Side-chain replacements in an antibody Fv designed against a DUF2087 domain-containing protein

The target was a DUF2087 domain-containing protein, represented by this sequence: MSQKERNVADLFSGGRLIAVPRRAARREQLLAHLAETLFEEGRAYTEPEVNDALRTVHDDCSALRRYLITSGLLTRTRDGSSYRRPDTGESAIPGTTPAA

The starting Fv, numbered sequentially along each chain, was: VH: EVQLLESGGGLVQPGGSLRLSCAASGFTVSNGRMSWVRQAPGKGLEWVSSITAGTGRTYYADSVKGRFTISRDNSKNTLYLQMNSLRAEDTAVYYCARFALKGGSVQSYMDVWGQGTTVTVSS VL: QAVLTQPASLSASPGASASLTCTLRSGFSAFGSIIYWYQQKPGSPPQYLLRYLNDLLKQQGSGVPSRFSGSKDASANAGILLISGLQSEDEADYYCMIRRLGVDVFGGGTKLTVL

Structure prediction before any mutation:
């Protein structure tokens, strides 16, 4: 299994995120883990659905949602009416070749 | 009532081709991820292929990559598996499966399975 | 090397508990994987039982009795399906599954016999 998954275990206590890392590299590892575990490729979500998924791991879902968008691991329409985990593979895990 | 019905199985010689169909009712085939899963006689389950919701990115098991093609026809609400260059080890019951569509599900599971269609590859 | 390893068979008495393991190969982490469990009875397609990532992200299939539960053993890099209060209808084949980068992988299955 990748180093990313082993490294993020320390960020959680009881299934809840202790804190969002300040270091960009650690934060990107966390964001890749959340995208893979919480969101299905190609499926569209409303913002409440995204918030509900993120609240399972952290109360400040808005910060995590914003990070997921800026990282490209989620995309959204300009009005925020629809979010999607891209099904291209190029944006899912940085530096990883898609399995397909 | 949500249902999946596979068809198109049969006896075929090695090297031959066969196209399986999975007719969906009670939901729209493009709204969720769908998969083919096979089971050889007396053996366990083997995932074969999946197609994602929306734009339809495809994934294949290494054992079938380059030989099998998953597709769907939204006008017929049907999933397909085109199987080329068939081998004896492709002999199995082939199931079509839908991933759950219900509200707010994050990463989904296969909630509806067809009864399967049998493919036999034999000289 | 199989990605997921399950014991081929397991026997337990009615009313007892059965603990079915699903061990991930070195290079895969149970922590980052949602582990799905399916039951299959002879002559029937598989049926979804439950999925487990952690205690805050788990889900029981519709109509699946509460005596079925999921967990993980981090030290063994394994998922666990616990069936308590075993009943004769629990005799079946049980498969674990994970998804990684769009690819689904099943374990080899465990045949549970209730004696």
């Amino acid at each position: 299994m990748s180093q990313k998954e082993r490294n993020v275990a320390d960020l959680f206590s009881g299934g809840r995120l202790i804190a969002v890392p300040r270091r960009a590299a650690r934060r990107e590892q966390l964001l890749a883990h959340l995208a893979e575990t919480l969101f299905e490729e190609g499926r569209a979500y409303t913002e409440p659905e995204v918030n509900d998924a993120l609240r399972t791991v952290h109360d400040d879902c808005s910060a995590l949602r914003r990070y997921l968008i800026t990282s490209g691991l989620l995309t959204r329409t300009r009005d925020g009416s629809s979010y999607r985990r891209p099904d291209t593979g190029e944006s899912a895990i940085p530096g990883t070749t898609p399995a397909a | 009532e949500v249902q999946l019905l596979e068809s198109g199985g049969g006896l075929v010689q090695p090297g031959g081709s066969l196209r399986l169909s999975c007719a969906a009712s009670g939901f729209t085939v493009s709204n969720g991820r769908m998969s083919w899963v096979r089971q050889a006689p007396g053996k366990g389950l083997e995932w074969v292929s999946s197609i994602t919701a929306g734009t339809g990115r495809t994934y294949y098991a290494d054992s079938v990559k380059g030989r099998f093609t998953i597709s769907r026809d939204n006008s017929k609400n049907t999933l397909y598996l085109q199987m080329n260059s068939l081998r004896a080890e492709d002999t199995a019951v082939y199931y079509c499966a839908r991933f759950a569509l219900k509200g707010g599900s994050v990463q989904s599971y296969m909630d509806v399975w067809g009864q399967g269609t049998t493919v036999t590859v034999s000289s | 090397q199989a990605v997921l390893t399950q014991p081929a068979s397991l026997s337990a008495s009615p009313g007892a508990s059965a603990s079915l393991t699903c061990t991930l190969r070195s290079g895969f982490s149970a922590f980052g994987s949602i582990i799905y469990w399916y039951q299959q009875k002879p002559g029937s397609p598989p049926q979804y039982l439950l999925r487990y990532l952690n205690d805050l992200l788990k889900q029981q299939g519709s109509g699946v009795p509460s005596r079925f539960s999921g967990s993980k053993d981090a030290s063994a890099n394994a998922g666990i399906l616990l069936i308590s209060g075993l009943q004769s209808e629990d005799e079946a084949d049980y498969y674990c599954m994970i998804r990684r980068l769009g690819v689904d992988v099943f374990g080899g299955g465990t045949k549970l016999t209730v004696l």

All structures and outcomes described here were computed by a predictive model rather than measured, and real binding may differ.

1. The heavy-chain replacement A53W produced a large predicted loss against the starting design. Ala53, in CDR-H2, had only grazed target Gly42 and Asp87, and with tryptophan there the complex could not be modelled reliably. The rigid indole ring may have been difficult to accommodate so near the target.

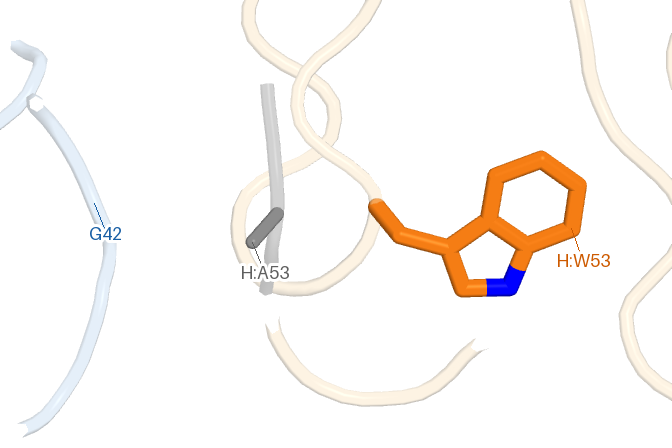
Heavy-chain A53W overlaid on the earlier pose beside target Gly42, with the old side chain gray, the new one orange and the target's residues blue. Only one of the repeated predictions is pictured each time, with dashes for its possible hydrogen bonds; the text goes by what most predictions agree on, which may be fewer bonds.

2. Heavy-chain T55V with light-chain L53K and N54H was predicted to be severely damaging. Heavy-chain Thr55 had hydrogen bonded to target Asp87, while in CDR-L2 Leu53 had rested against target Thr37 and Asn54 had brushed target Gly15. No dependable pose emerged. Valine lacks threonine's hydroxyl and lysine puts a charge in place of a nonpolar group, but neither effect was isolated.

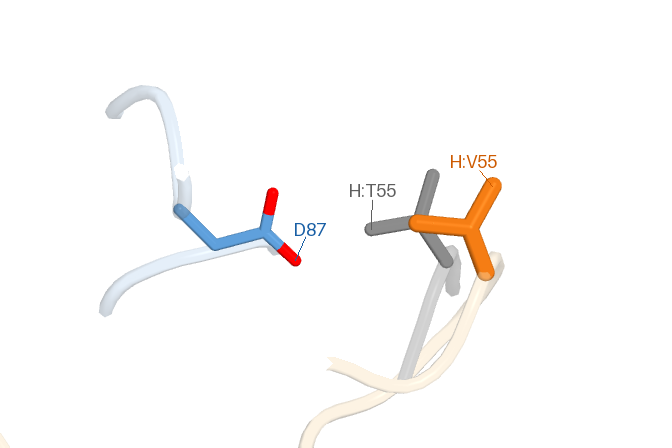
Heavy-chain T55V overlaid on the earlier pose beside target Asp87.

3. Light-chain G32L gave a large predicted gain and became the best design so far. The CDR-L1 glycine had scarcely reached target His33 and Thr37, whereas leucine packed against the target's helical residues Glu5, Val8, Ala9 and His33, probably filling a vacant, partly hydrophobic space. Elsewhere, heavy-chain Arg33 gained salt bridges to target Glu40 and Glu41, and heavy-chain Arg57 also paired with Glu41, although light-chain Leu57 lost contact with target Leu38.

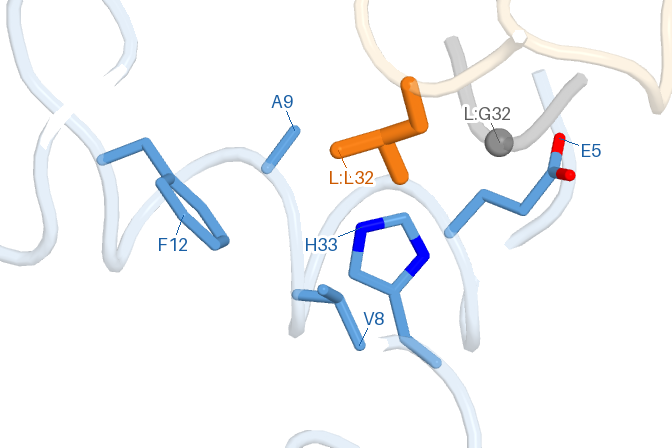
Light-chain G32L among target Glu5, Val8, Ala9, Phe12 and His33.

4. Heavy-chain L101E and Q107R were predicted to be tolerated, with no clear change, and were not retained. Position 101 in CDR-H3 bonded to target Arg43 through its backbone, which glutamate preserved. Arg107 kept glutamine's hydrogen bond to the backbone of target Glu36, added a salt bridge to that residue and extended its packing to target Phe39 and Glu40. These extra contacts brought the pair no evident advantage.

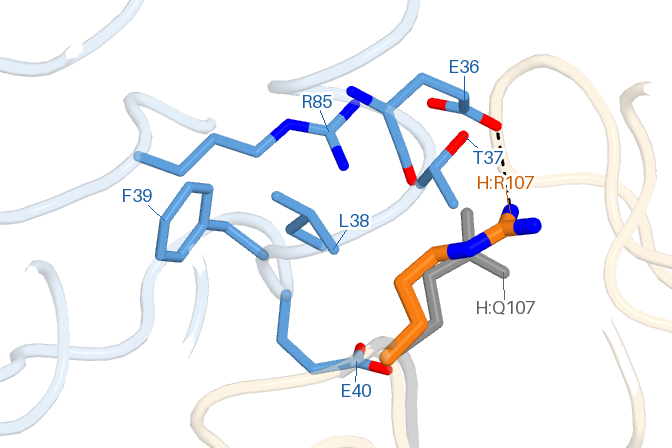
Heavy-chain Q107R with target Glu36 to Glu40 and Arg85.

5. Combining heavy-chain R33H and T55G with light-chain G102N was expected to give a much weaker binder. In CDR-H1, the shorter, largely neutral histidine lost arginine's salt bridges to target Glu40 and Glu41, while Gly55 in CDR-H2 gave up the hydrogen bonds to target Asp87. Light-chain Asn102 gained a hydrogen bond to target Glu41, apparently too little to compensate.

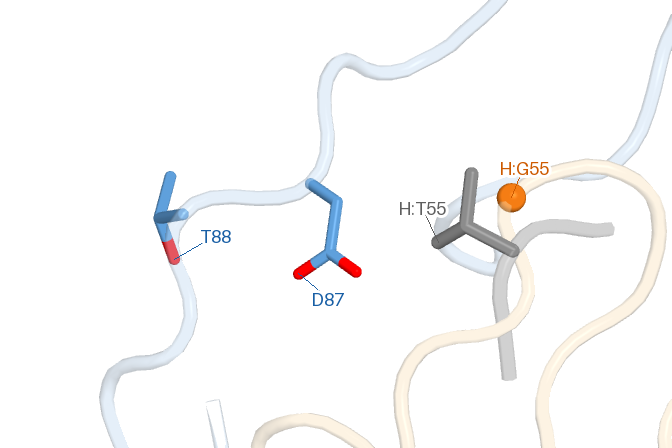
Heavy-chain T55G beside target Asp87 and Thr88.

6. With heavy-chain G54L and Q107K, the design was predicted to bind more weakly. Position 54 remained at the margin of contact with target Gly42. Lys107 kept the hydrogen bond to the backbone of target Glu36 and formed a salt bridge with its side chain, but lay near the positive target Arg85. Either that repulsion or the loss of a flexible CDR-H2 glycine could have contributed.

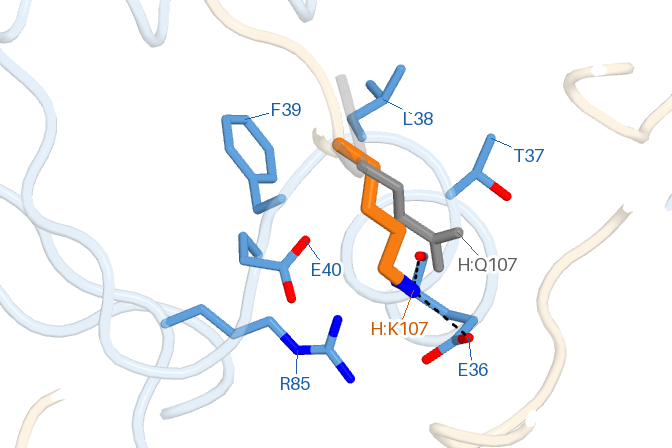
Heavy-chain Q107K with target Glu36 to Glu40 and Arg85.

7. Heavy-chain L101M and S105I, together with light-chain R100H, brought a large predicted loss. Previously, heavy-chain Leu101 had bonded through its backbone to target Arg43, heavy-chain Ser105 had lain against target Tyr45 and Ala53, and light-chain Arg100 had formed a salt bridge with target Glu5. The variant's placement was too uncertain to assign contacts. Removal of the positive charge and crowding by isoleucine were both plausible causes.

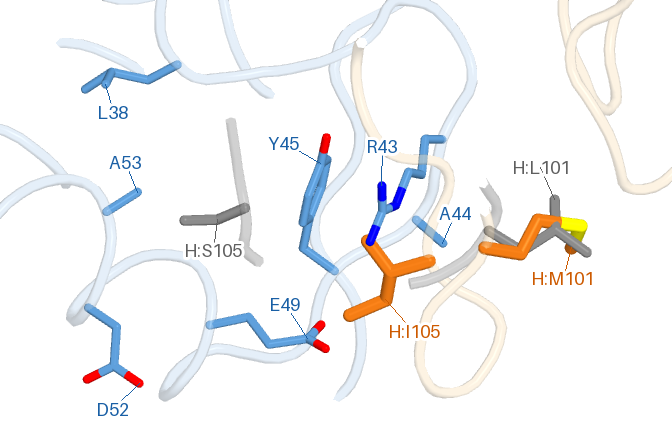
Heavy-chain S105I and L101M overlaid on the earlier pose near target Arg43, Tyr45, Glu49 and Ala53.

8. The variant carrying heavy-chain S105R and light-chain L56D and R100K was predicted to bind far more weakly. It adopted a different pose, in which heavy-chain Arg105 touched target Ala53 but no longer Tyr45, and light-chain Asp56 lost leucine's packing against target Arg16. Light-chain Lys100, though still positive, did not keep the salt bridge to target Glu5. Any of the replacements could have driven the rearrangement.

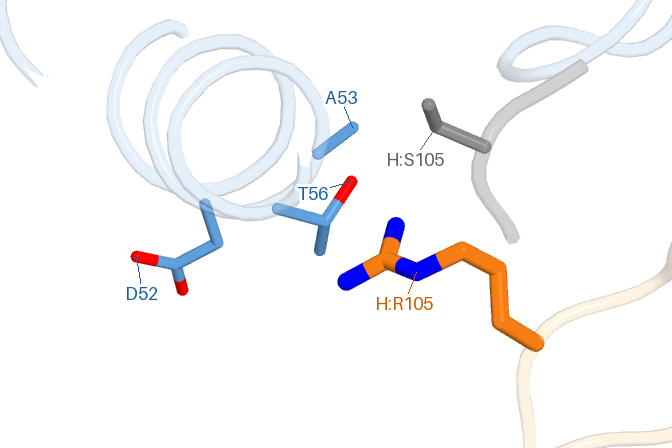
Heavy-chain S105R near target Asp52, Ala53 and Thr56, with the old binder overlaid on the variant's pose.

9. Heavy-chain R57H with light-chain G102Y was predicted to be strongly damaging. His57 traded arginine's salt bridge to target Glu41 for a hydrogen bond to target Asp87 and contact with Thr88. Tyr102, in CDR-L3, settled against target Glu41, and heavy-chain Arg33 lost its bridge to target Glu40. The result suggested that added neutral contacts were a poor substitute for charge pairing with these glutamates.

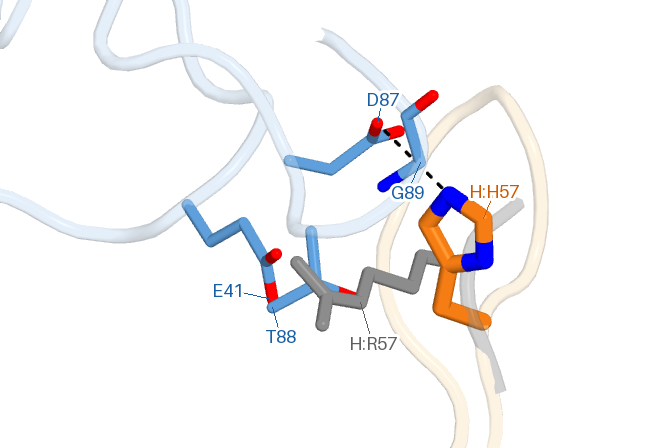
Heavy-chain R57H with target Glu41, Asp87, Thr88 and Gly89.

10. Heavy-chain L101Q left predicted binding essentially unchanged and was not carried forward. Like leucine and the glutamate of round 4, glutamine bonded to target Arg43 through its main chain, which probably explained the tolerance for such different side chains.

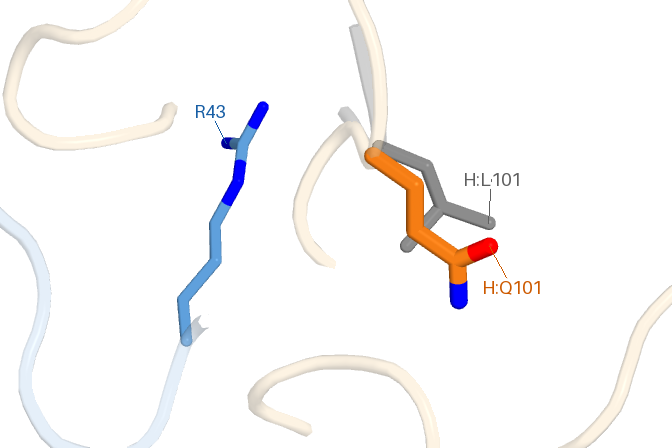
Heavy-chain L101Q beside target Arg43.

11. Heavy-chain T52V and light-chain S33Y were predicted to be advantageous, and both joined G32L in the best design so far. Val52 gave up threonine's hydrogen bond to target Asp87 and packed against target Glu41 instead. In CDR-L1, where serine had made no lasting contact, the longer Tyr33 reached target Glu5 and hydrogen bonded to it. Light-chain Asn54 also gained hydrogen bonds to the target backbone at Gly15 and Thr56. Neither replacement could be credited alone.

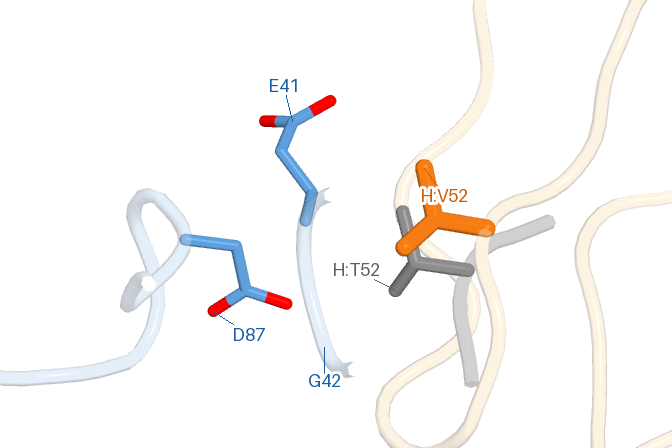
Heavy-chain T52V with target Glu41, Gly42 and Asp87.

12. Heavy-chain S105T with light-chain L32F led to a large predicted loss. Thr105 gained packing against target Glu49, where serine had only skimmed target Arg43 and Tyr45. Phe32 still met target Val8, Ala9 and His33, but lost leucine's contacts with Glu5 and Phe12 and its backbone hydrogen bond to His33. Light-chain Tyr33 also disengaged from target Glu5, and heavy-chain Arg33 lost its bridge to target Glu41. The flat ring may have fitted less well than leucine, although threonine could have shared responsibility.

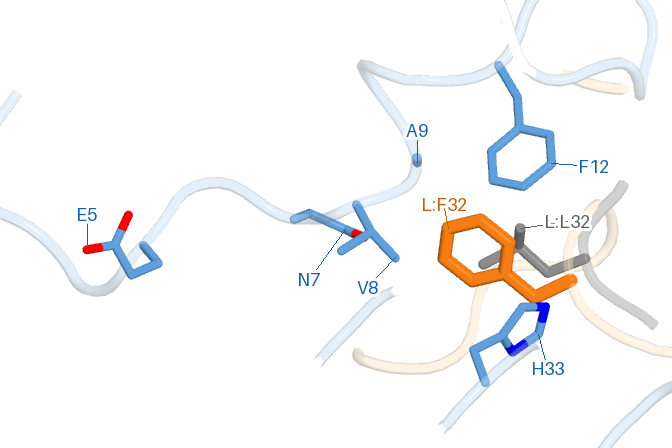
Light-chain L32F among target Glu5, Val8, Ala9, Phe12 and His33.

13. Light-chain L32D alone was expected to yield a much weaker binder. Leucine's close packing gave way to glancing contacts with target Val8, His33 and Thr37, the pose shifted, and light-chain Ser29 and Tyr33 lost their hydrogen bonds to target Glu5. A short, charged side chain was probably ill suited to a largely nonpolar patch bordered by a glutamate.

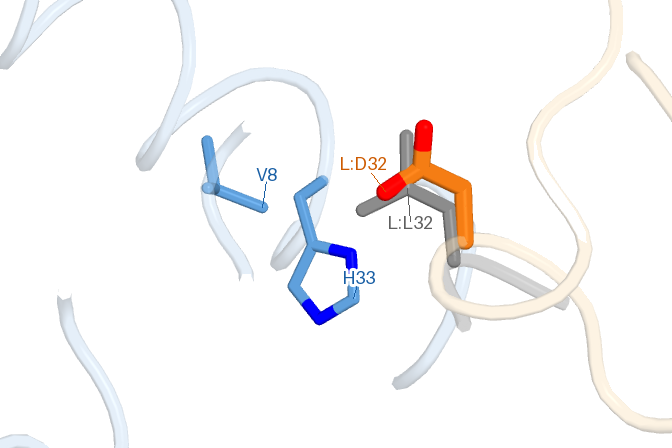
Light-chain L32D near target Val8 and His33, with the old binder overlaid on the variant's pose.

14. With heavy-chain A53R and light-chain F31V and Y33D, the design was predicted to bind more tightly and became the best design so far. Unlike alanine, Arg53 formed a salt bridge with target Glu40 and lay along target Gly42 and Arg43, while heavy-chain Arg33 and light-chain Arg99 lost their bridges to Glu40. Flexibility and charge may have let arginine fit where tryptophan had not. Light-chain Val31 packed against target Ala9, whereas phenylalanine had by then only brushed target Gly15. Light-chain Asp33 lost tyrosine's hydrogen bond and placed a negative charge near target Glu5, and Arg53 likewise approached a like charge in Arg43, so the net gain may have concealed local costs.

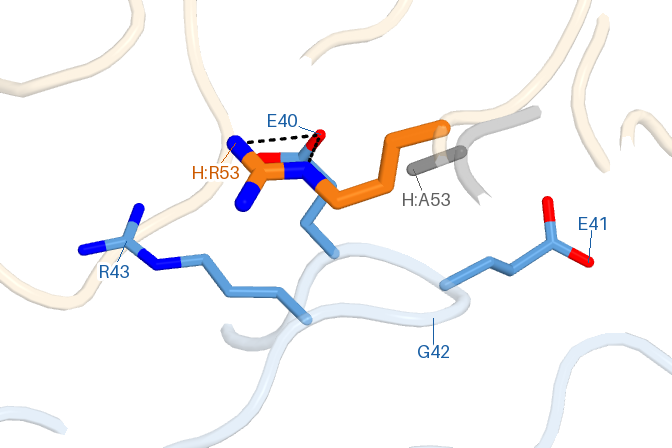
Heavy-chain A53R with target Glu40, Glu41, Gly42 and Arg43.

15. Light-chain L56I was predicted to be tolerated without clear benefit, so leucine stayed. Both isomers rested against target Arg16 and Thr56, suggesting that this CDR-L2 contact was insensitive to where the side chain branched.

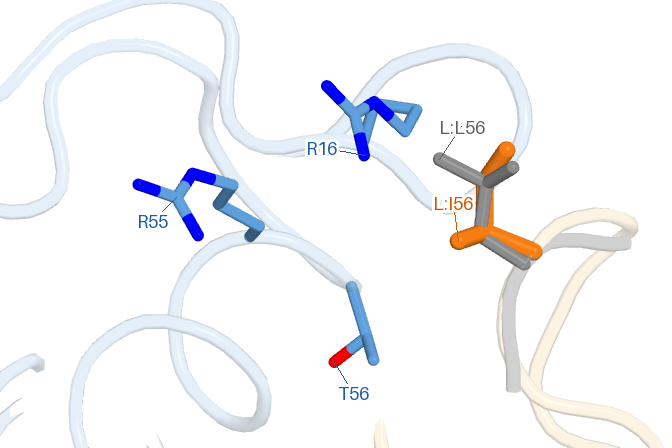
Light-chain L56I with target Arg16, Arg55 and Thr56.

16. Heavy-chain R57F and S108K with light-chain S29R resulted in a large predicted loss. Phe57 lacked arginine's salt bridge to target Glu41 and lay against target Asp87, Thr88 and Gly89. Lys108 packed against target Glu40, which serine had hardly reached, while heavy-chain Arg53 lost its bridge to that residue. Light-chain Arg29 kept serine's backbone hydrogen bond to target Glu5 and added contact with Ala9. As in round 9, disrupted pairing with the adjacent glutamates was a likely explanation.

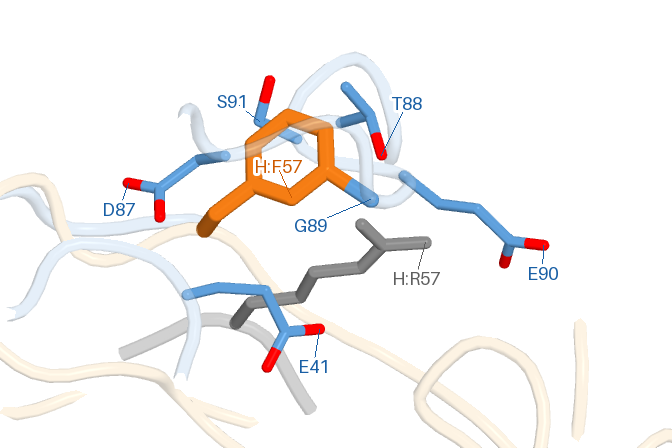
Heavy-chain R57F with target Glu41 and Asp87 to Ser91.

The best design overall came from round 14 and was predicted to bind far more tightly than the start, with a confidently modelled interface. It differed from the start by heavy-chain T52V and A53R and light-chain F31V, G32L and S33D.

Its sequence was: VH: EVQLLESGGGLVQPGGSLRLSCAASGFTVSNGRMSWVRQAPGKGLEWVSSIVRGTGRTYYADSVKGRFTISRDNSKNTLYLQMNSLRAEDTAVYYCARFALKGGSVQSYMDVWGQGTTVTVSS VL: QAVLTQPASLSASPGASASLTCTLRSGFSAVLDIIYWYQQKPGSPPQYLLRYLNDLLKQQGSGVPSRFSGSKDASANAGILLISGLQSEDEADYYCMIRRLGVDVFGGGTKLTVL

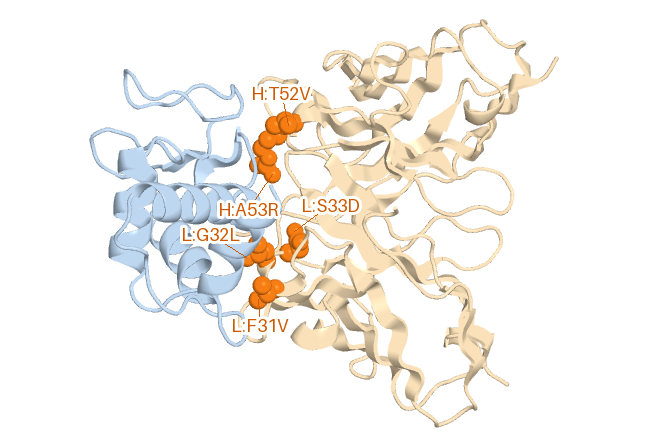
The whole final complex, with the target pale blue, the binder pale orange and the side chains that differ from the start as orange spheres.

Taken together, the predictions most clearly favored leucine at light-chain position 32, set against target Glu5, Val8, Ala9, Phe12 and His33. Single replacements showed a strong preference for it over both glycine and aspartate. Nearby, the best design engaged target Ala9 with light-chain Val31 and paired target Glu5 with light-chain Arg100.

The predictions also favored long, positive side chains facing target Glu40 and Glu41, supplied by heavy-chain Arg33, Arg53 and Arg57, and a hydroxyl at heavy-chain position 55 for target Asp87, although this evidence came from combined replacements. Heavy-chain Tyr59 added a hydrogen bond to target Glu41, and heavy-chain Gln107 bonded to the target backbone at Glu36, Leu38 and Phe39, where a positive replacement showed no advantage. Heavy-chain position 101 accepted varied side chains, and light-chain position 56 accepted leucine or isoleucine.

On this computed evidence, a binder should avoid glycine, aspartate and possibly an aromatic ring at light-chain position 32, tryptophan at heavy-chain position 53, and combinations that give up arginine salt bridges to target Glu5, Glu40 or Glu41 without supplying another.